# Substitutions in a minibinder against ribosome-binding factor A

The target is ribosome-binding factor A from Methylococcales.

Target sequence: MAREFGRNARVSSQMQKELATIFQRDVRDARLGFITINEVVVTKDLASAKIYVTVLNVDEQGKRDNVKRLNELSPIIRHELAKRMRLRHISELRFFYDDSFDTGMRVAELLRD

Starting binder sequence: DYRLEFMKIIVKLLTKVGVDEERTEKLREVLDALEKDETVEALKEAMKIVKKFMKALKKEKEKDPVYREIYYALQNLYFMLEGEVEELEEEEEQ

Predicted starting complex, target first:
């Protein structure tokens, strides 16, 4: 699950903060559920970021659909992120479902009750 | 409202896992207040409670994937609340 990325931890933490705000305010799409950003891994050349997410209160298919939709929205999300962070060269965001423990089904079961 | 619904999901999860019933009830009370009137004071109180939950779950998230997902959800909520407080305070300071 956890990816060790050394000195990029501060940049990744800042990106998590800004992305949470962007999803709340700037990029609202009715087909997206409630996105939890678990980890951001910035590549060594600082040209792209891998964003690992889960989606609250959806089933397995819903998680896949949300990740697909996030990647469709990636250029818009990157544009908003660039405004907030003033990063010079992050040109690509790629969203992945965080499958490190497959925890979403257990959490979804708790929420169904 | 996205943030409020996100927060409702978190309160439900915290209730189900039972980590701290008293603190969960305080968070529910702040959620009710935020639904009626979104004040800087209520946002900051929510941040404080969320942070205390994150600290309490920090070791548990290493051992239980359910607590790990709850921890990350709390972290995302914290960032949402922090961003709103910062925006409102900047407007007041102008």
């Amino acid at each position: 699950m956890a990816r060790e990325f050394g000195r990029n931890a501060r940049v990744s933490s800042q990106m998590q903060k800004e992305l949470a705000t962007i999803f709340q305010r700037d990029v609202r799409d009715a087909r997206l559920g409630f996105i939890t950003i678990n980890e951001v891994v910035v590549t060594k050349d600082l040209a792209s970021a891998k964003i690992y997410v889960t989606v609250l209160n959806v089933d397995e298919q819903g998680k896949r659909d949300n990740v697909k939709r996030l990647n469709e929205l990636s250029p818009i999300i990157r544009h908003e992120l660039a405004k907030r962070m003033r990063l010079r060269h992050i040109s690509e965001l790629r969203f992945f479902y965080d499958d490190s423990f497959d925890t979403g089904m257990r959490v979804a079961e708790l929420l169904r009750d | 409202d996205y943030r409020l619904e996100f927060m409702k999901i978190i309160v439900k999860l915290l209730t189900k896992v039972g980590v701290d019933e008293e603190r969960t009830e305080k968070l529910r009370e702040v959620l009710d207040a935020l639904e009626k009137d979104e004040t800087v004071e209520a946002l900051k109180e929510a941040m404080k409670i969320v942070k205390k939950f994150m600290k309490a779950l920090k070791k548990e998230k290493e051992k239980d994937p359910v607590y790990r997902e709850i921890y990350y959800a709390l972290q995302n909520l914290y960032f949402m609340l922090e961003g709103e407080v910062e925006e409102l305070e900047e407007e007041e300071e102008q």

All structures and binding effects described here are computed predictions rather than measurements.

## Helix 1 and the ends of helix 4

Trial 1 tests K12L, and the predicted verdict is a large loss in binding. Binder K12 lies against target L111 and hydrogen-bonds to its backbone. Leucine cannot form that bond, but the variant has no reliable modelled placement, so its contacts cannot establish the cause.

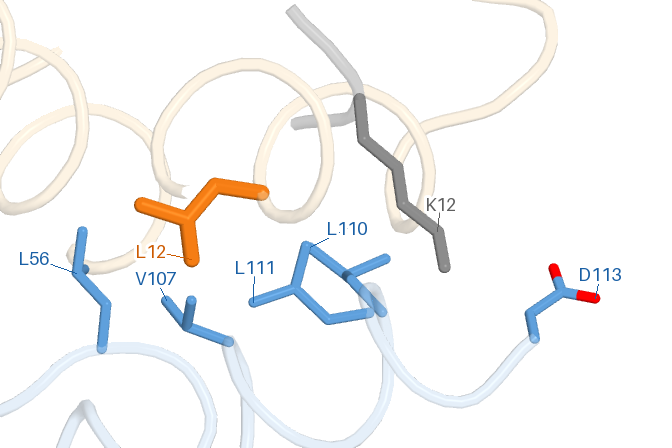
K12L, laid onto the earlier design's pose near target L56, V107, L110, L111 and D113, with the old side chain gray, the new one orange and target residues blue. Each close-up shows one of several predicted models, with close polar atoms joined by dashes; the description keeps to bonds found in a majority of the models.

In trial 2, E87H probably makes no real difference to predicted affinity. The salt bridge from binder helix 4 to target R25 gives way to a hydrogen bond and packing with the same arginine, which apparently compensate. E87 is retained.

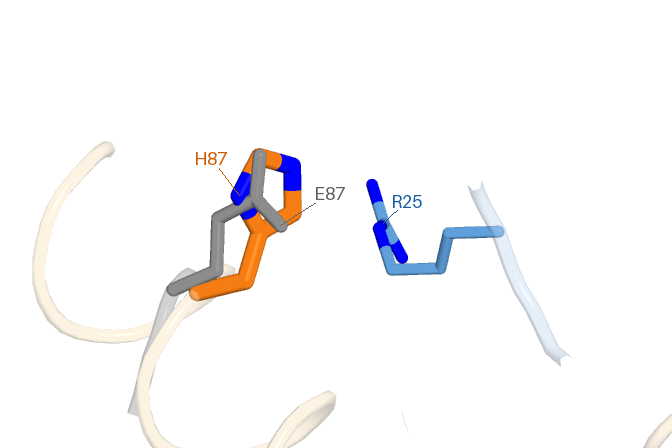
E87H beside target R25.

With K12N in trial 3, binding is expected to stay level with the running best. Asparagine still touches target L111 but loses the backbone hydrogen bond, while binder K16 gains packing and a backbone hydrogen bond with target L110. The original bond thus seems dispensable, and the contrast with leucine suggests that position 12 prefers a polar residue. K12 stays.

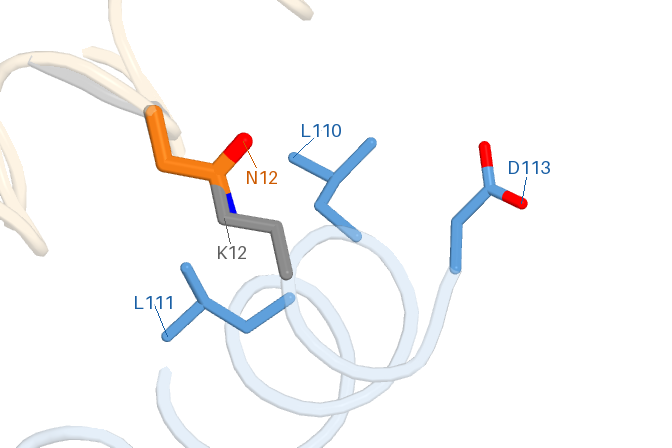
K12N near target L110, L111 and D113.

In trial 4, I9W shifts predicted binding unfavorably. Binder I9 sits against a hydrophobic patch of target F34, L56 and L111. Tryptophan keeps F34 and L111 but trades L56 for N57, and binder A73 also loses L56. Despite new contacts from binder V66 and R68, the ring may be too bulky to let both helices settle on this patch.

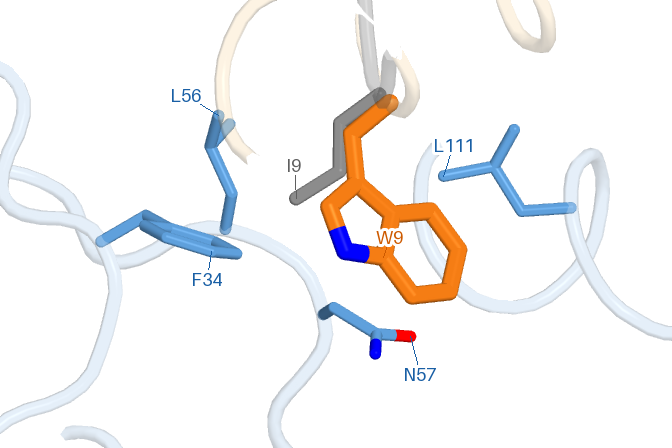
I9W among target F34, L56, N57 and L111.

Introduced into the running best in trial 5, Y2H/F6H/L13V/N76I produces a large predicted loss. Binder Y2 and F6 originally cover target F34, L13 meets target V107, L110 and L111, and N76 hydrogen-bonds to the backbone of target I37. The substitutions shrink three hydrophobic side chains and remove a polar amide. No dependable complex emerges, and their effects cannot be separated.

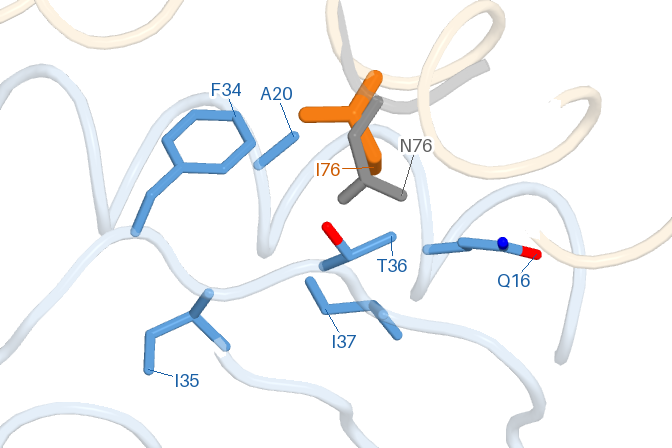
N76I near target Q16, A20, F34, I35, T36 and I37.

For trial 6, the model suggests that P65L does not affect recognition of the target. At the start of binder helix 4, proline touches target F101 and T103, whereas leucine touches only T103. The F101 contact from this position appears to matter little, and P65 is kept.

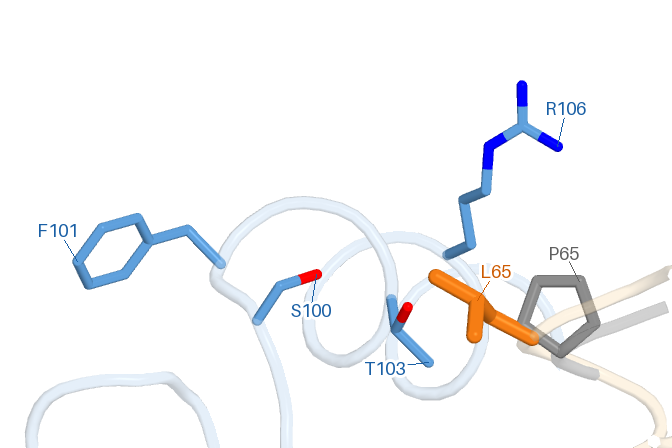
P65L near target S100, F101, T103 and R106.

Trial 7 tests Y2M/P65H/M80Y/E87W, and the predicted verdict is a large loss. Methionine lacks the hydroxyl with which binder Y2 can bond to the target I35 backbone. Aromatic rings replace P65 beside target F101, M80 beside target A20 and Q24, and E87 opposite target R25. Lost bonding or crowding could be responsible, but the variant's position is too uncertain to tell.

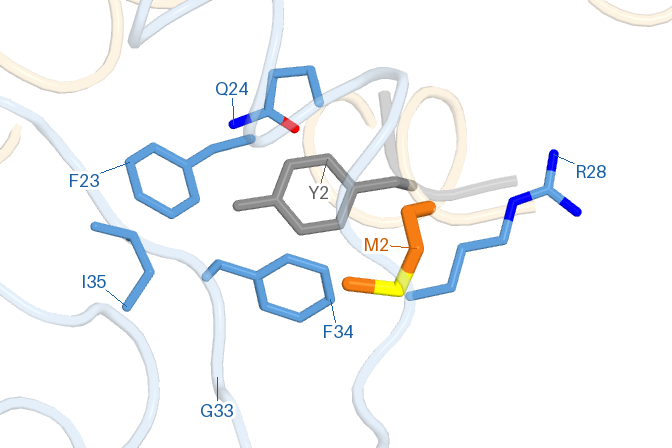
Y2M near target F23, Q24, R28, G33, F34 and I35.

## The faces around target F34 and V107

In trial 8, F6Y/D64A/E82R/E84P probably leaves predicted affinity much as it was. Binder Y6 preserves the ring contacts with target F34 and L56 and adds a hydrogen bond to target T36. Salt bridges to target R106, K17 and R25 disappear, and binder R82 brings a like charge near K17. Either these bridges contribute little or new hydrogen bonds offset them. None of the substitutions is kept.

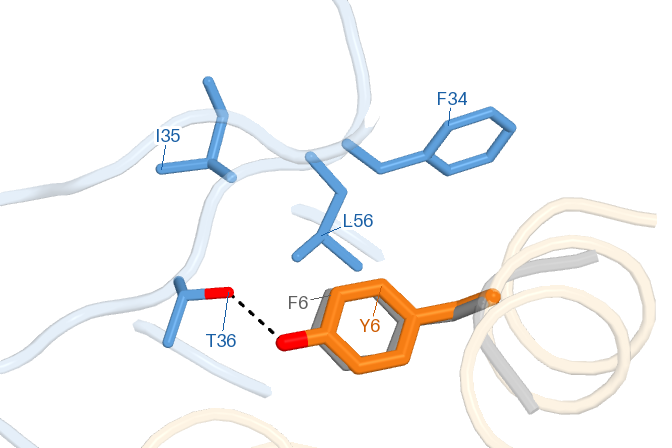
F6Y beside target F34, I35, T36 and L56.

With V17L/R68L/E69V/Q75D in trial 9, binding is expected to fall below that of the running best. Binder L17 now reaches target L110, L68 keeps target F101, V69 adds F101 to its contact with target V107, and D75 hydrogen-bonds to target Q16. Elsewhere, binder A73 loses target L56 and E82 loses its packing on target K17. These mixed changes do not clearly explain the decline.

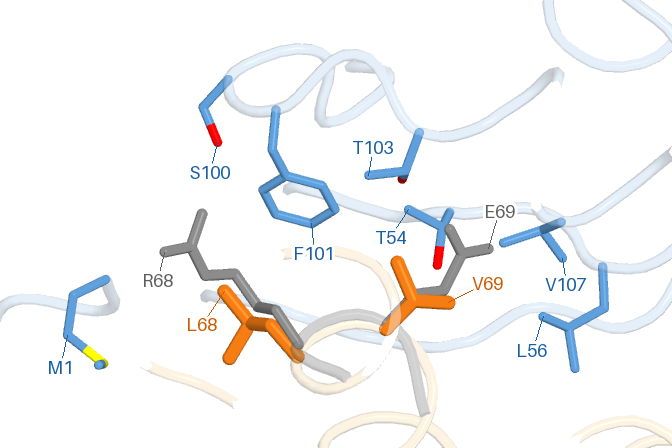
E69V and R68L near target M1, T54, L56, S100, F101, T103 and V107.

In trial 10, Y2D shifts predicted binding sharply downward. Tyrosine lies against target Q24 and F34 and hydrogen-bonds to the target I35 backbone. Aspartate exchanges all of this for contact with target R28, including a salt bridge, while binder R3 loses Q24 and I9 loses target L56. The tyrosine probably anchors the start of helix 1 in a way that an exposed charge pair cannot.

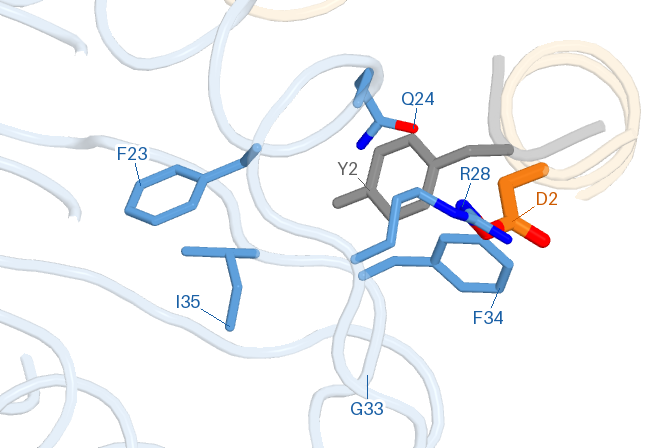
Y2D near target F23, Q24, R28, G33, F34 and I35.

Introduced in trial 11, F6M/R68K/E69R/M80I produces a large loss in predicted binding. Binder M6 keeps target F34 but loses L56, as does binder A73, and R3 separates from target Q24. K68 and R69 add hydrogen bonds to target S100 and T103, and I80 retains target A20 and Q24. Poorer coverage of L56 is a plausible cause, though no substitution is isolated.

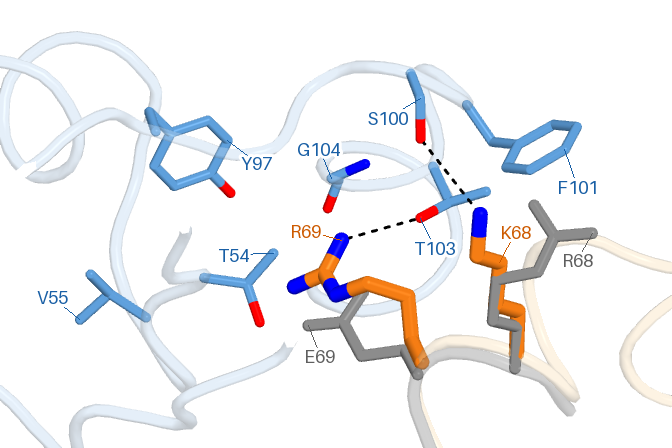
E69R and R68K near target T54, V55, Y97, S100, F101, T103 and G104.

For trial 12, the model suggests that L13Y/V17A/V66A/E69M enhances recognition of the target. Binder Y13 gives up target V107, keeps L110 and L111, and adds a hydrogen bond to the target N57 backbone. M69 replaces a charge against V107 with a flexible hydrophobic chain. A17 remains marginal to the interface, and A66 still meets target R106. Binder K16 gains contacts with target L110 and R112, while I9 and K12 lose L111. The new hydrogen bond and better hydrophobic match may both help, but the gain belongs to the set. All four are carried forward.

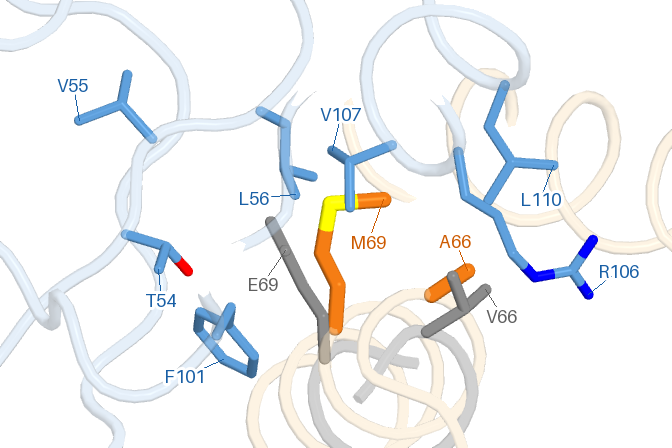
E69M and V66A near target T54, V55, L56, F101, R106, V107 and L110.

Trial 13 tests Y13F/K16S/M69I/E86I, and the predicted verdict is a loss. Without the hydroxyl, binder F13 cannot bond to the target N57 backbone. S16 bonds to the backbone of target L110 instead of R112, and I69 touches target F101 as well as V107. Both binder E86 and E82 lose their salt bridges to target K17. The result is consistent with a useful Y13 hydrogen bond but does not isolate it.

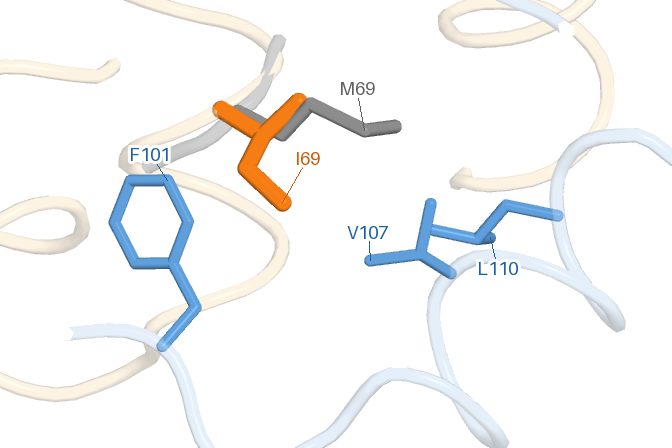
M69I beside target F101, V107 and L110.

## The target helix bearing K17 and R25, and the adjacent patch

In trial 14, E84S probably makes no real difference to predicted affinity. Serine replaces the salt bridge to target R25 with a hydrogen bond. As at binder position 87, an uncharged polar partner seems sufficient for this arginine. E84 is retained.

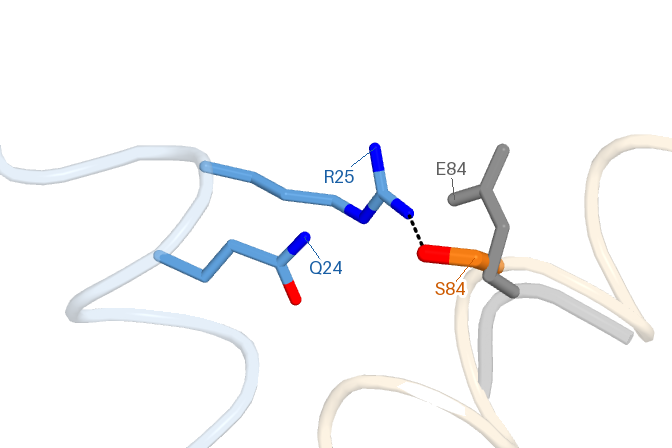
E84S near target Q24 and R25.

With F6I in trial 15, binding is expected to decrease relative to the running best. Here binder F6 spans target F34, T36 and L56, whereas isoleucine reaches only F34. Binder Y13 also loses its bond to the target N57 backbone. The shorter, branched side chain probably underfills the site and disturbs the seating of helix 1.

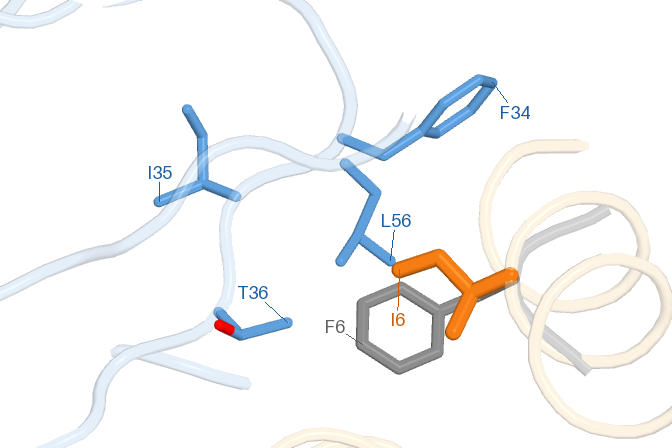
F6I beside target F34, I35, T36 and L56.

In trial 16, F79W shifts predicted binding favorably. Both rings lie on target Q16, K17 and A20, and binder N76 now also touches A20. Binder E86 loses its salt bridge to K17, and R3 approaches the like charge of target R25. Because the ring's partners are unchanged, the gain may come from tryptophan covering more of the same helical surface. F79W joins the running best.

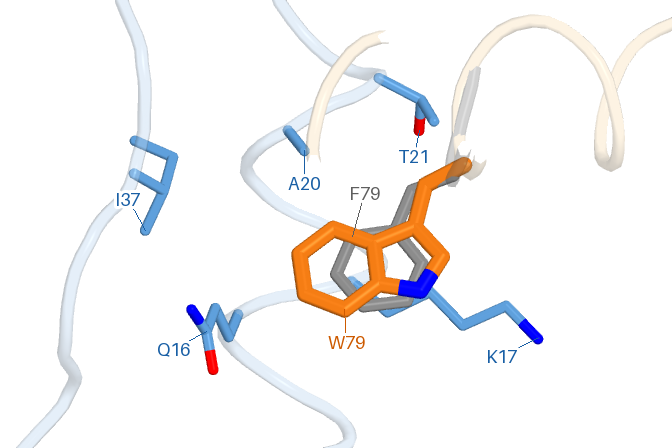
F79W near target Q16, K17, A20, T21 and I37.

Introduced in trial 17, K12D/A66E/M69V/W79D produces a large predicted loss. In the running best, binder K12 bonds to target N57 and D113, A66 touches target R106, and M69 meets target F101 and L111. None of their replacements holds a stable contact, and binder D79 retains only target K17. Lost hydrophobic coverage and an acid near D113 could each contribute.

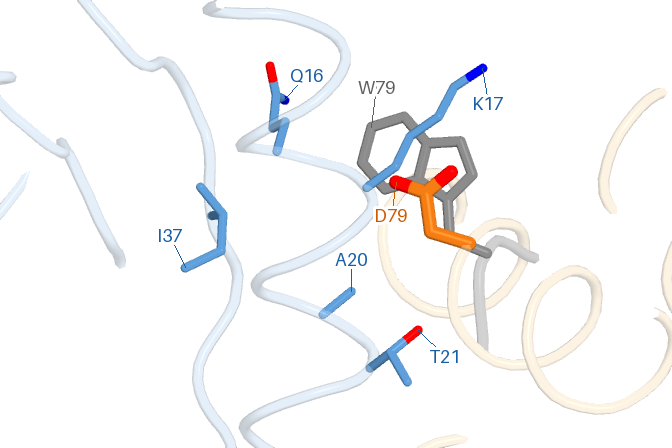
W79D near target Q16, K17, A20, T21 and I37.

For trial 18, the model suggests that F6M/I70L/Y72Q/E82M strongly hinders recognition of the target. Binder M6 keeps target F34 and L56 but loses T36, and both L70 and Y13 lose target L110. Q72 keeps target N38 but not F101, and M82 touches target K17 without the salt bridge. Since L56 contact survives, its loss cannot explain both F6M-containing variants. Packing thins at several sites here, which may account for the result.

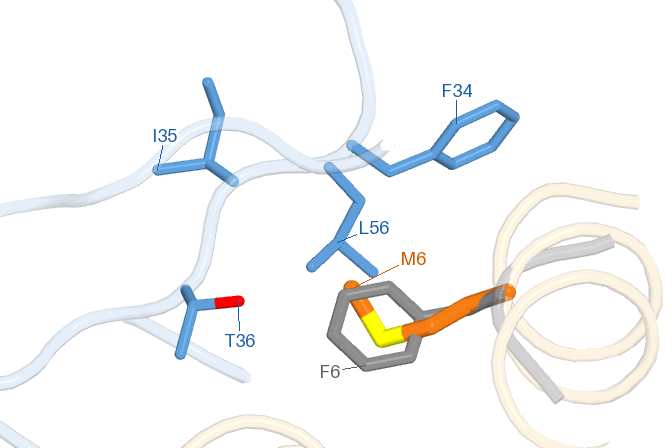
F6M beside target F34, I35, T36 and L56.

## The interface as a whole

The best design overall is that of trial 16, which carries L13Y/V17A/V66A/E69M/F79W. It is predicted to bind better than the starting design, and its interface is modelled with confidence.

Final binder sequence: DYRLEFMKIIVKYLTKAGVDEERTEKLREVLDALEKDETVEALKEAMKIVKKFMKALKKEKEKDPAYRMIYYALQNLYWMLEGEVEELEEEEEQ

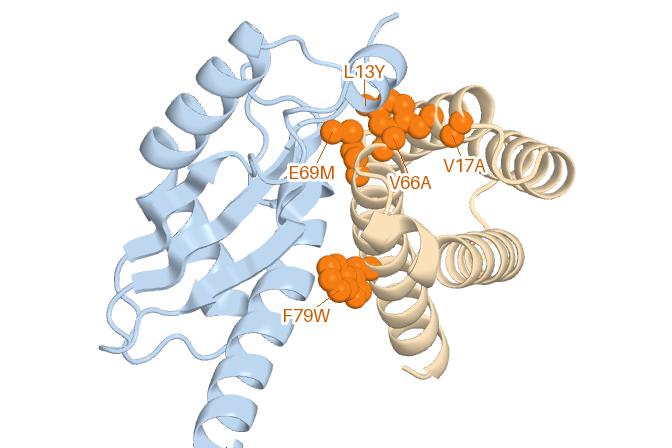
The whole final complex, with the target pale blue, the binder pale orange and side chains that differ from the start as orange spheres.

On binder helix 1, the predictions favor close hydrophobic packing around target F34 and L56. Position 2 suits tyrosine, which also bonds to the target I35 backbone. Position 6 suits phenylalanine, with tyrosine tolerated in one combination, and position 9 prefers isoleucine to tryptophan. Lysine or asparagine serves at position 12. Tyrosine at 13, reaching the target N57 backbone, is supported only as part of a set.

On helix 4, the predictions favor tryptophan at 79 against target Q16, K17 and A20. Methionine at 69 suits the surface near target F101 and L111, again on combined evidence. Binder I70, Y72 and N76 contact target L110, F101 and I37, respectively, but were never varied alone. Positions 65, 84 and 87 are more permissive, and either salt bridge to target R25 can give way to a hydrogen bond.

The predictions disfavor aspartate at 2, isoleucine at 6, excess bulk at 9 and leucine at 12, and above all they caution against trading well-fitted aromatic packing for an exposed charge pair.